Scientist: What surface of the target does the binder cover?

Colleague: The target is a pyridoxamine 5'-phosphate oxidase family protein from the Asgard group. The binder, a 93-residue minibinder, lies across an exposed strand and a neighbouring helix, both rich in acidic side chains. Every structure and outcome here comes from computation, not measurement.

Scientist: The target's sequence is: MEISEETQKRLKSLFDSQLNAALATSKDGKPYCCLVSFFVTDDFRYLLFATKRARLKYEQMDANPSVALLIENTKNQPDDVTEAISVSVIGTAEDIEEPNKSVYADRLAERHPKLRQFVHSEDTAIMRVVIEKMYVVTNFESVDVVEP

The starting binder is: QVYPMKLGDILAALKKQEGLQLLNSRGLNIELQDKNGKEYTHKASDHKESRALKEGLRKKEKIKSVTLDKNNIVRITLKSGTVYSFKAKSLNQ

Modelled complex:
């Protein structure tokens, strides 16, 4: 991984501090966007979240597994221009089964205790995004491209 | 080594409730394992096929019937009455 130490530190800080990501899915050229509770593995290779399999986002990922996620710490205030960080995560989503499903579900529940029942439900998919690229945006328009 | 598995073989395994296990999926690509640990892949033709196959594999003990009609409509019916259906383009895909 060819990431500066400063960028690695910013990524870890952002991912540790933000609980939700905006997920973008698509099918037949038609986009959909929603919030998901997530975590990112320490090596920046995987992003995990959970969804009911009956949801539109799941149907779209099943038809087209290419996804994007936006993680950001904006406050909707004027100083976001110089203070905020956003990361666009580009990757491919997988619906994970046992034995790894339970491991990831436990990690999601540790991060998001109020979701413990949800992430362990039979009807819930544990989605693993294989991260292909990240666009790290600082200072409004400064972009670092990361390929983990 | 991973081998392709045809739609017809998956449906037969579901109907006979054989030990075919879903490992994961990535879009329409479904990864499977038989009782001996041999791994297979199947590419579903669309989301309806993908959903039906994956739900059938997840709930194989709850399957009431697996049928194919003269219009090539596959129906996987659960004991609960839930039906997952799709049009099969080819059993050899």
């Amino acid at each position: 991984m060819e990431i500066s130490e400063e960028t690695q530190k910013r990524l870890k800080s952002l991912f540790d501090s933000q609980l939700n990501a905006a997920l973008a899915t698509s099918k037949d050229g038609k986009p959909y966007c929603c919030l998901v509770s997530f975590f990112v593995t320490d090596d920046f290779r995987y992003l995990l979240f959970a969804t009911k399999r009956a949801r539109l986002k799941y149907e779209q990922m099943d038809a087209n597994p290419s996804v994007a996620l936006l993680i950001e710490n904006t406050k909707n205030q004027p100083d976001d221009v110089t203070e905020a960080i956003s990361v666009s995560v580009i990757g491919t989503a997988e619906d994970i089964e046992e034995p790894n499903k339970s491991v990831y579900a436990d990690r999601l529940a540790e991060r998001h205790p109020k979701l413990r029942q949800f992430v362990h439900s039979e009807d819930t998919a544990i989605m693993r995004v294989v991260i292909e690229k990240m666009y790290v945006v600082t200072n409004f328009e400064s972009v670092d491209v990361v390929e983990p | 080594q991973v081998y392709p598995m045809k739609l017809g073989d998956i449906l037969a395994a579901l109907k006979k409730q054989e030990g075919l296990q879903l490992l994961n999926s990535r879009g329409l690509n479904i990864e499977l394992q038989d009782k001996n640990g041999k791994e297979y892949t199947h590419k579903a033709s669309d989301h309806k096929e993908s959903r039906a196959l994956k739900e059938g594999l997840r709930k194989k003990e709850k399957i009431k019937s697996v049928t194919l009609d003269k219009n090539n409509i596959v129906r996987i019916t659960l004991k609960s009455g839930t039906v997952y259906s799709f049009k099969a383009k080819s059993l050899n895909q």

Each design is compared with the template, the best so far. What does the swap L28V do?

Colleague: It ranks about the same, so the template stays. The binder's loop residue Leu28 rests against target Ala63 and makes a backbone hydrogen bond to Asp62. Valine loses the packing but keeps the bond, suggesting that the backbone matters more here.

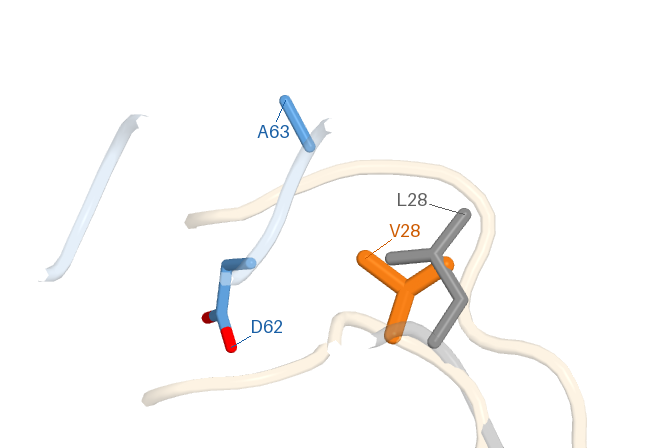
L28V beside target Asp62 and Ala63, with the old side chain gray, the new one orange and target residues blue. Only one of the repeated predictions is pictured each time, with dashes for its possible hydrogen bonds; the text counts only contacts that most of the models share.

Scientist: And L23Y, in the binder's first strand?

Colleague: The ranking is essentially unchanged, and leucine stays. Either side chain only grazes target Glu97, so the aromatic ring seems to find nothing more to grip.

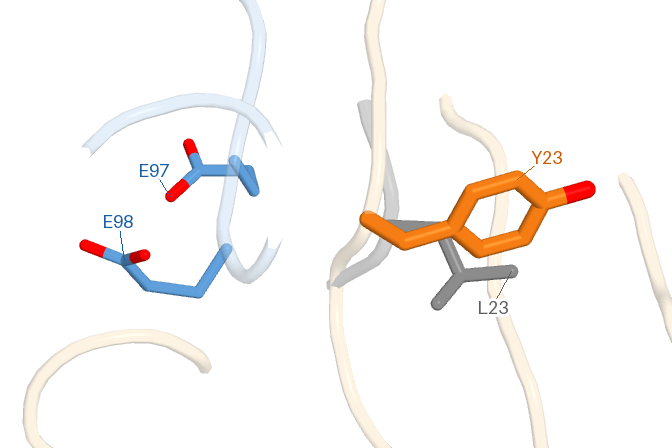
L23Y near target Glu97 and Glu98.

Scientist: What about G27I, in the loop after that strand?

Colleague: That design ranks far lower. Binder Gly27 lies lightly against target Met61, Asp62, Pro65 and Ala93, and with isoleucine no reliable binding arrangement is predicted. The spot may be too tight for a side chain, or may need a backbone bend that favors glycine.

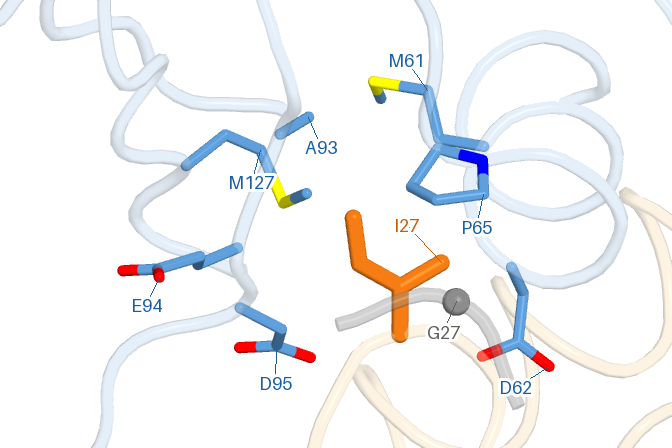
G27I laid onto the earlier pose, near target Met61, Asp62, Pro65 and Ala93.

Scientist: How does S25Y fare, back in the strand?

Colleague: Far lower than the template. Binder Ser25 pairs backbone to backbone with target Asp95, while the tyrosine version has no dependable placement. The ring might disturb that pairing, though the contacts don't show how.

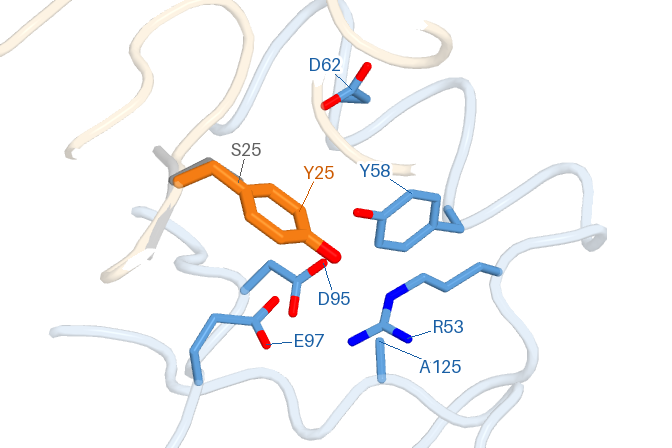
S25Y laid onto the earlier pose, near target Tyr58, Asp62 and Asp95.

Scientist: And a small residue there, S25A?

Colleague: It also ranks far lower, with the complex left uncertain. Alanine could make the same backbone bond to target Asp95, so bulk alone cannot explain both results. Perhaps these acidic surroundings prefer a flexible or small polar group.

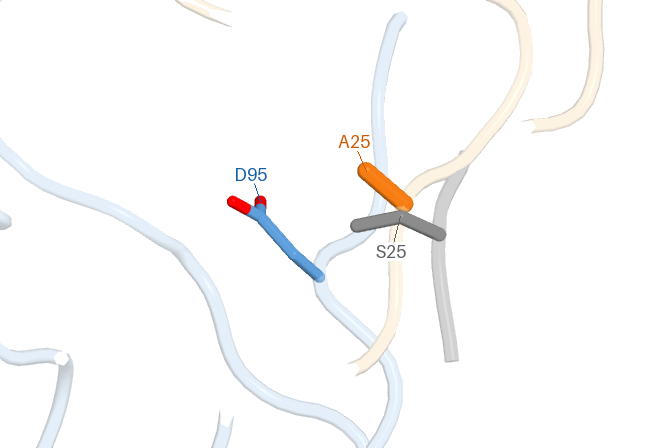
S25A laid onto the earlier pose, beside target Asp95.

Scientist: What happens with H47V, in the binder's second helix?

Colleague: It ranks higher and becomes the template. His47 lies against target Glu59 and Asp62, hydrogen bonding to the latter. Valine gives those up and settles against Ala63. A compact nonpolar group plausibly suits alanine's methyl, and the histidine's bond appears dispensable.

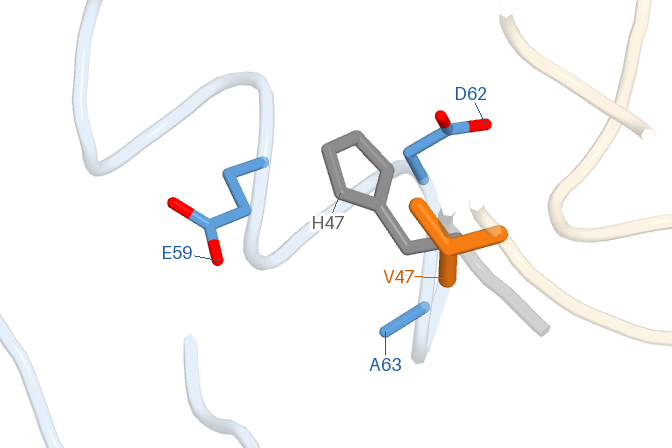
H47V with target Glu59, Asp62 and Ala63.

Scientist: Further along that helix, what does R58W do?

Colleague: The design ranks far lower. Binder Arg58 forms salt bridges with target Asp95 and Glu97, despite pressing against the similarly charged Arg53. With tryptophan, the binder has no convincing position. Losing the positive charge beside those acids is a likely reason.

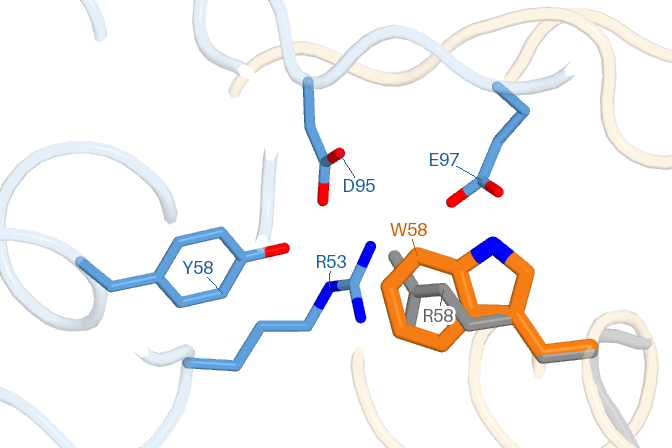
R58W laid onto the earlier pose, near target Arg53, Asp95 and Glu97.

Scientist: How about R26N/R51M together?

Colleague: The pair ranks lower. In the binder's strand, Arg26 lies across target Pro65, Thr92 and Glu94 and forms a salt bridge with Glu94, whereas asparagine only rests on Glu94. In the helix, methionine keeps Arg51's packing against target Tyr58 but loses its hydrogen bond to the Arg53 backbone.

Binder Asn24 gains a bond to the backbone of target Glu97 as binder Leu23 loses one. Shedding positive charge against an acidic surface may hurt, but neither swap can be singled out.

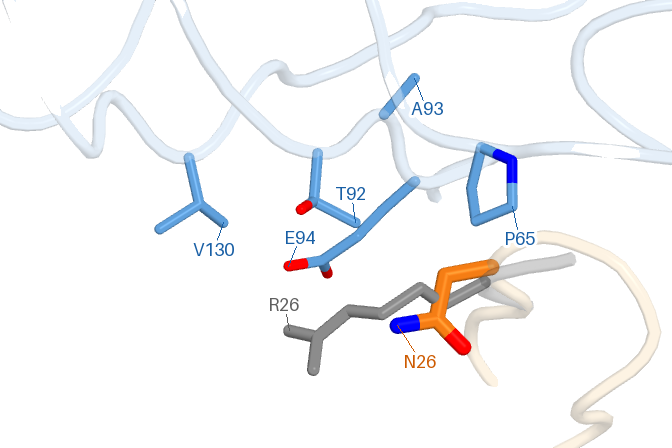
R26N near target Pro65, Thr92 and Glu94.

Scientist: And G27A/R58H?

Colleague: This one ranks far lower, and no trustworthy complex emerges. Alanine adds a methyl to the binder's close-lying loop, while the shorter, mostly neutral histidine is a poor substitute for arginine beside target Asp95 and Glu97. Either change could be responsible.

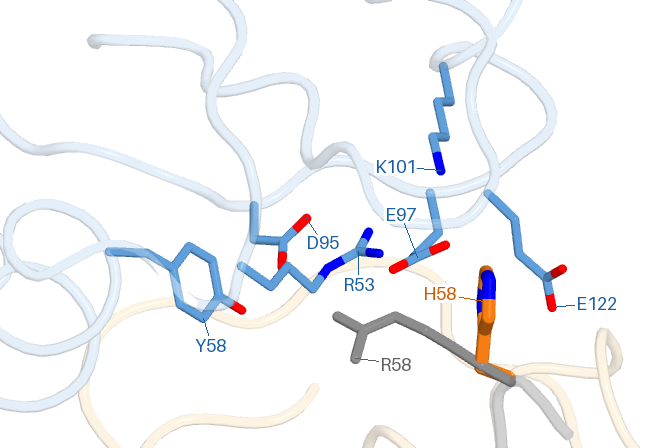
R58H laid onto the earlier pose, near target Arg53, Asp95 and Glu97.

Scientist: What does G27T give by itself?

Colleague: A far lower rank. Glycine's light contact around target Asp62 and Pro65 gives way to an uncertain placement. Polar threonine goes the way of greasy isoleucine, which points to space or backbone shape as the constraint.

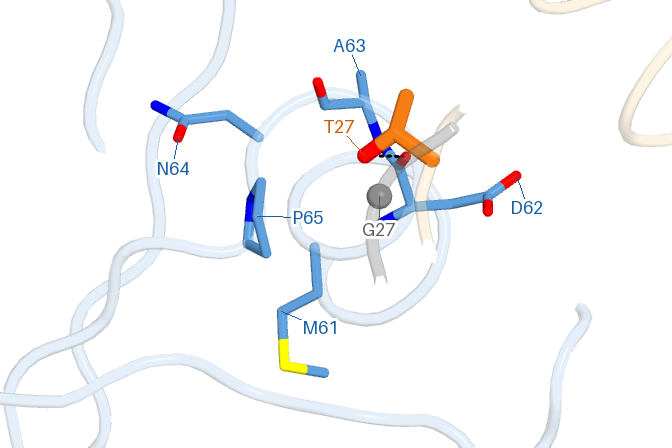
G27T near target Met61, Asp62 and Pro65.

Scientist: What about V47E/E55V, both in the binder's helix?

Colleague: Together they rank far lower, without a credible binding arrangement. Val47 rests on target Ala63, and a glutamate there would bring negative charge near Asp62. Binder Glu55 only brushes target Arg53, but valine removes any attraction between them. Their effects can't be separated.

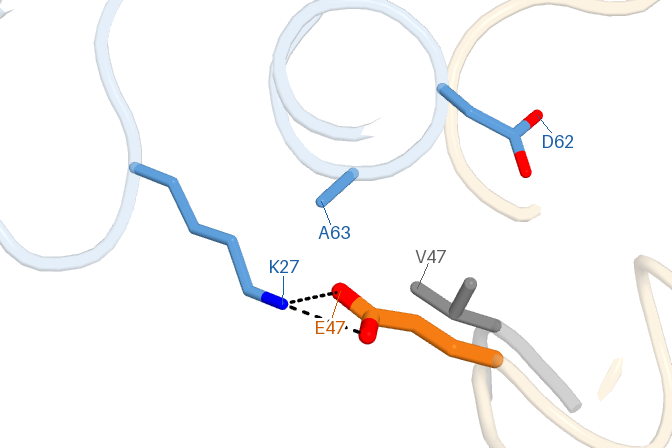
V47E near target Lys27, Asp62 and Ala63.

Scientist: And E31R, in the binder's second strand?

Colleague: It ranks higher, giving a new template that also carries H47V. Neither glutamate nor arginine makes lasting contact with the target, so contacts don't explain it. A more positive binder may suit the acidic surface from a distance.

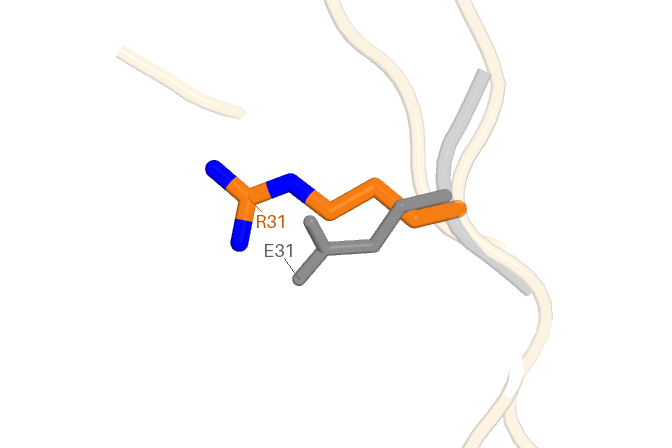
E31R, with no target residue close enough to be drawn.

Scientist: How does G27S/G56A compare?

Colleague: It ranks far lower. Serine at binder position 27 hydrogen bonds to the backbone of target Asp62 and Ala63 and leans on Pro65, where glycine hardly touches. However, binder Ser50 loses its bond to Asp62. Helix position 56 has no consistent target contact before or after. The serine may nudge the interface out of place, though this pair cannot establish that.

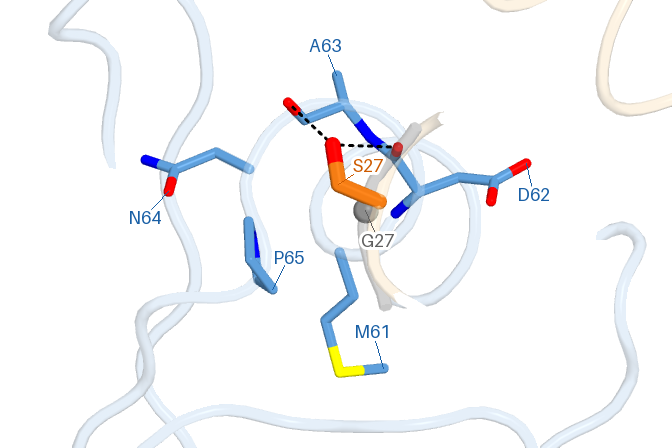
G27S near target Asp62, Ala63 and Pro65.

Scientist: What does E55H do?

Colleague: Histidine there ranks lower, so glutamate stays. Binder Glu55's faint contact with target Arg53 disappears. Even a loose attraction between opposite charges may be worth something.

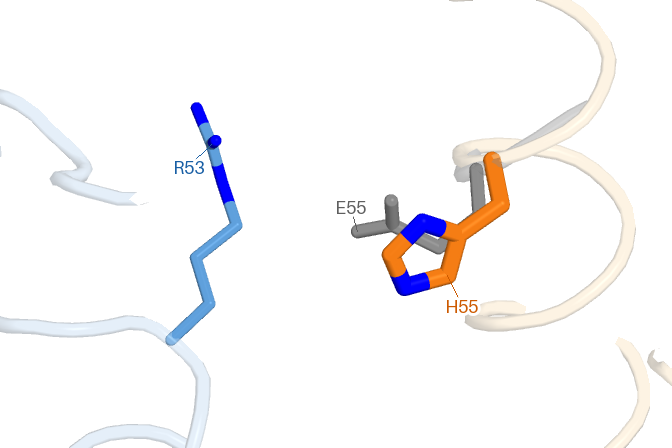
E55H near target Arg53.

Scientist: And S25K/R26S, in the binder's first strand?

Colleague: The design ranks higher, and both swaps join the template. Lys25 keeps serine's backbone pairing with target Asp95 and also reaches Asp62, forming a salt bridge and a hydrogen bond to its backbone. Ser26 gives up arginine's packing on target Pro65 and Thr92, stays against Glu94 and bonds to the Ala93 backbone.

Elsewhere, binder Gln21 gains a bond to the backbone of target Glu98. Binder Arg51 gains one to the Glu59 backbone, though it also nears the positive Lys27. Binder Ser50 loses its bond to Asp62, and Arg58 its salt bridge to Asp95. Lysine plausibly offers a reach and charge that alanine and tyrosine lack, but the credit belongs to the pair.

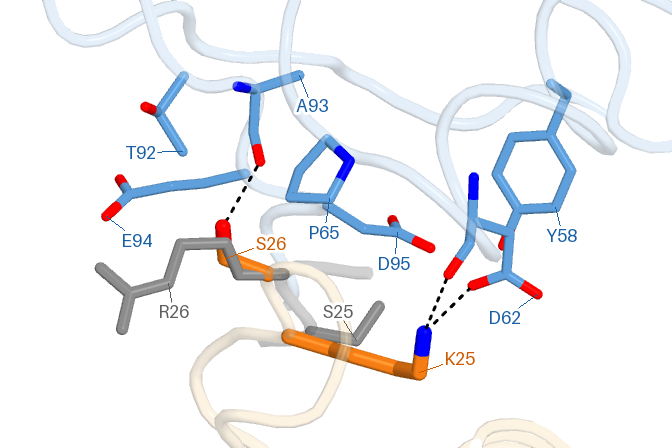
S25K/R26S with target Asp62, Ala93, Glu94 and Asp95.

Scientist: Which design is best overall?

Colleague: The one carrying S25K/R26S/E31R/H47V. It ranks far higher than the start, and its interface is predicted with confidence.

Its sequence is: QVYPMKLGDILAALKKQEGLQLLNKSGLNIRLQDKNGKEYTHKASDVKESRALKEGLRKKEKIKSVTLDKNNIVRITLKSGTVYSFKAKSLNQ

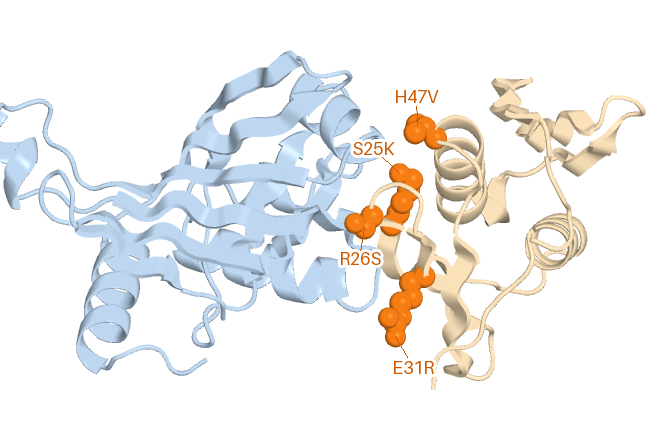
The whole final complex, with the target pale blue, the binder pale orange and side chains that differ from the start as orange spheres.

Scientist: So what does this target want from a binder?

Colleague: The predictions favor a binder strand running along target Ala93 to Glu98, held by backbone pairing from Leu23 and Lys25, with support from Gln21, Leu22, Asn24 and Ser26. They also favor long, positive side chains facing the acids. Binder Lys25, Arg51 and Lys54 gather around target Asp62, with Arg51 also reaching Glu59 and Lys54 bonding to Tyr58, while binder Arg58 meets Glu97.

A compact nonpolar residue at binder position 47 suits target Ala63. Glutamate is preferred to histidine at 55, and arginine to glutamate at 31, away from the interface. The swaps at 23 and 28 make little difference.

The predictions argue against replacing binder Gly27 or Arg58, and against alanine or tyrosine at 25. Acid at 47 and the loss of Arg51 also look unpromising, although each appears only alongside another swap.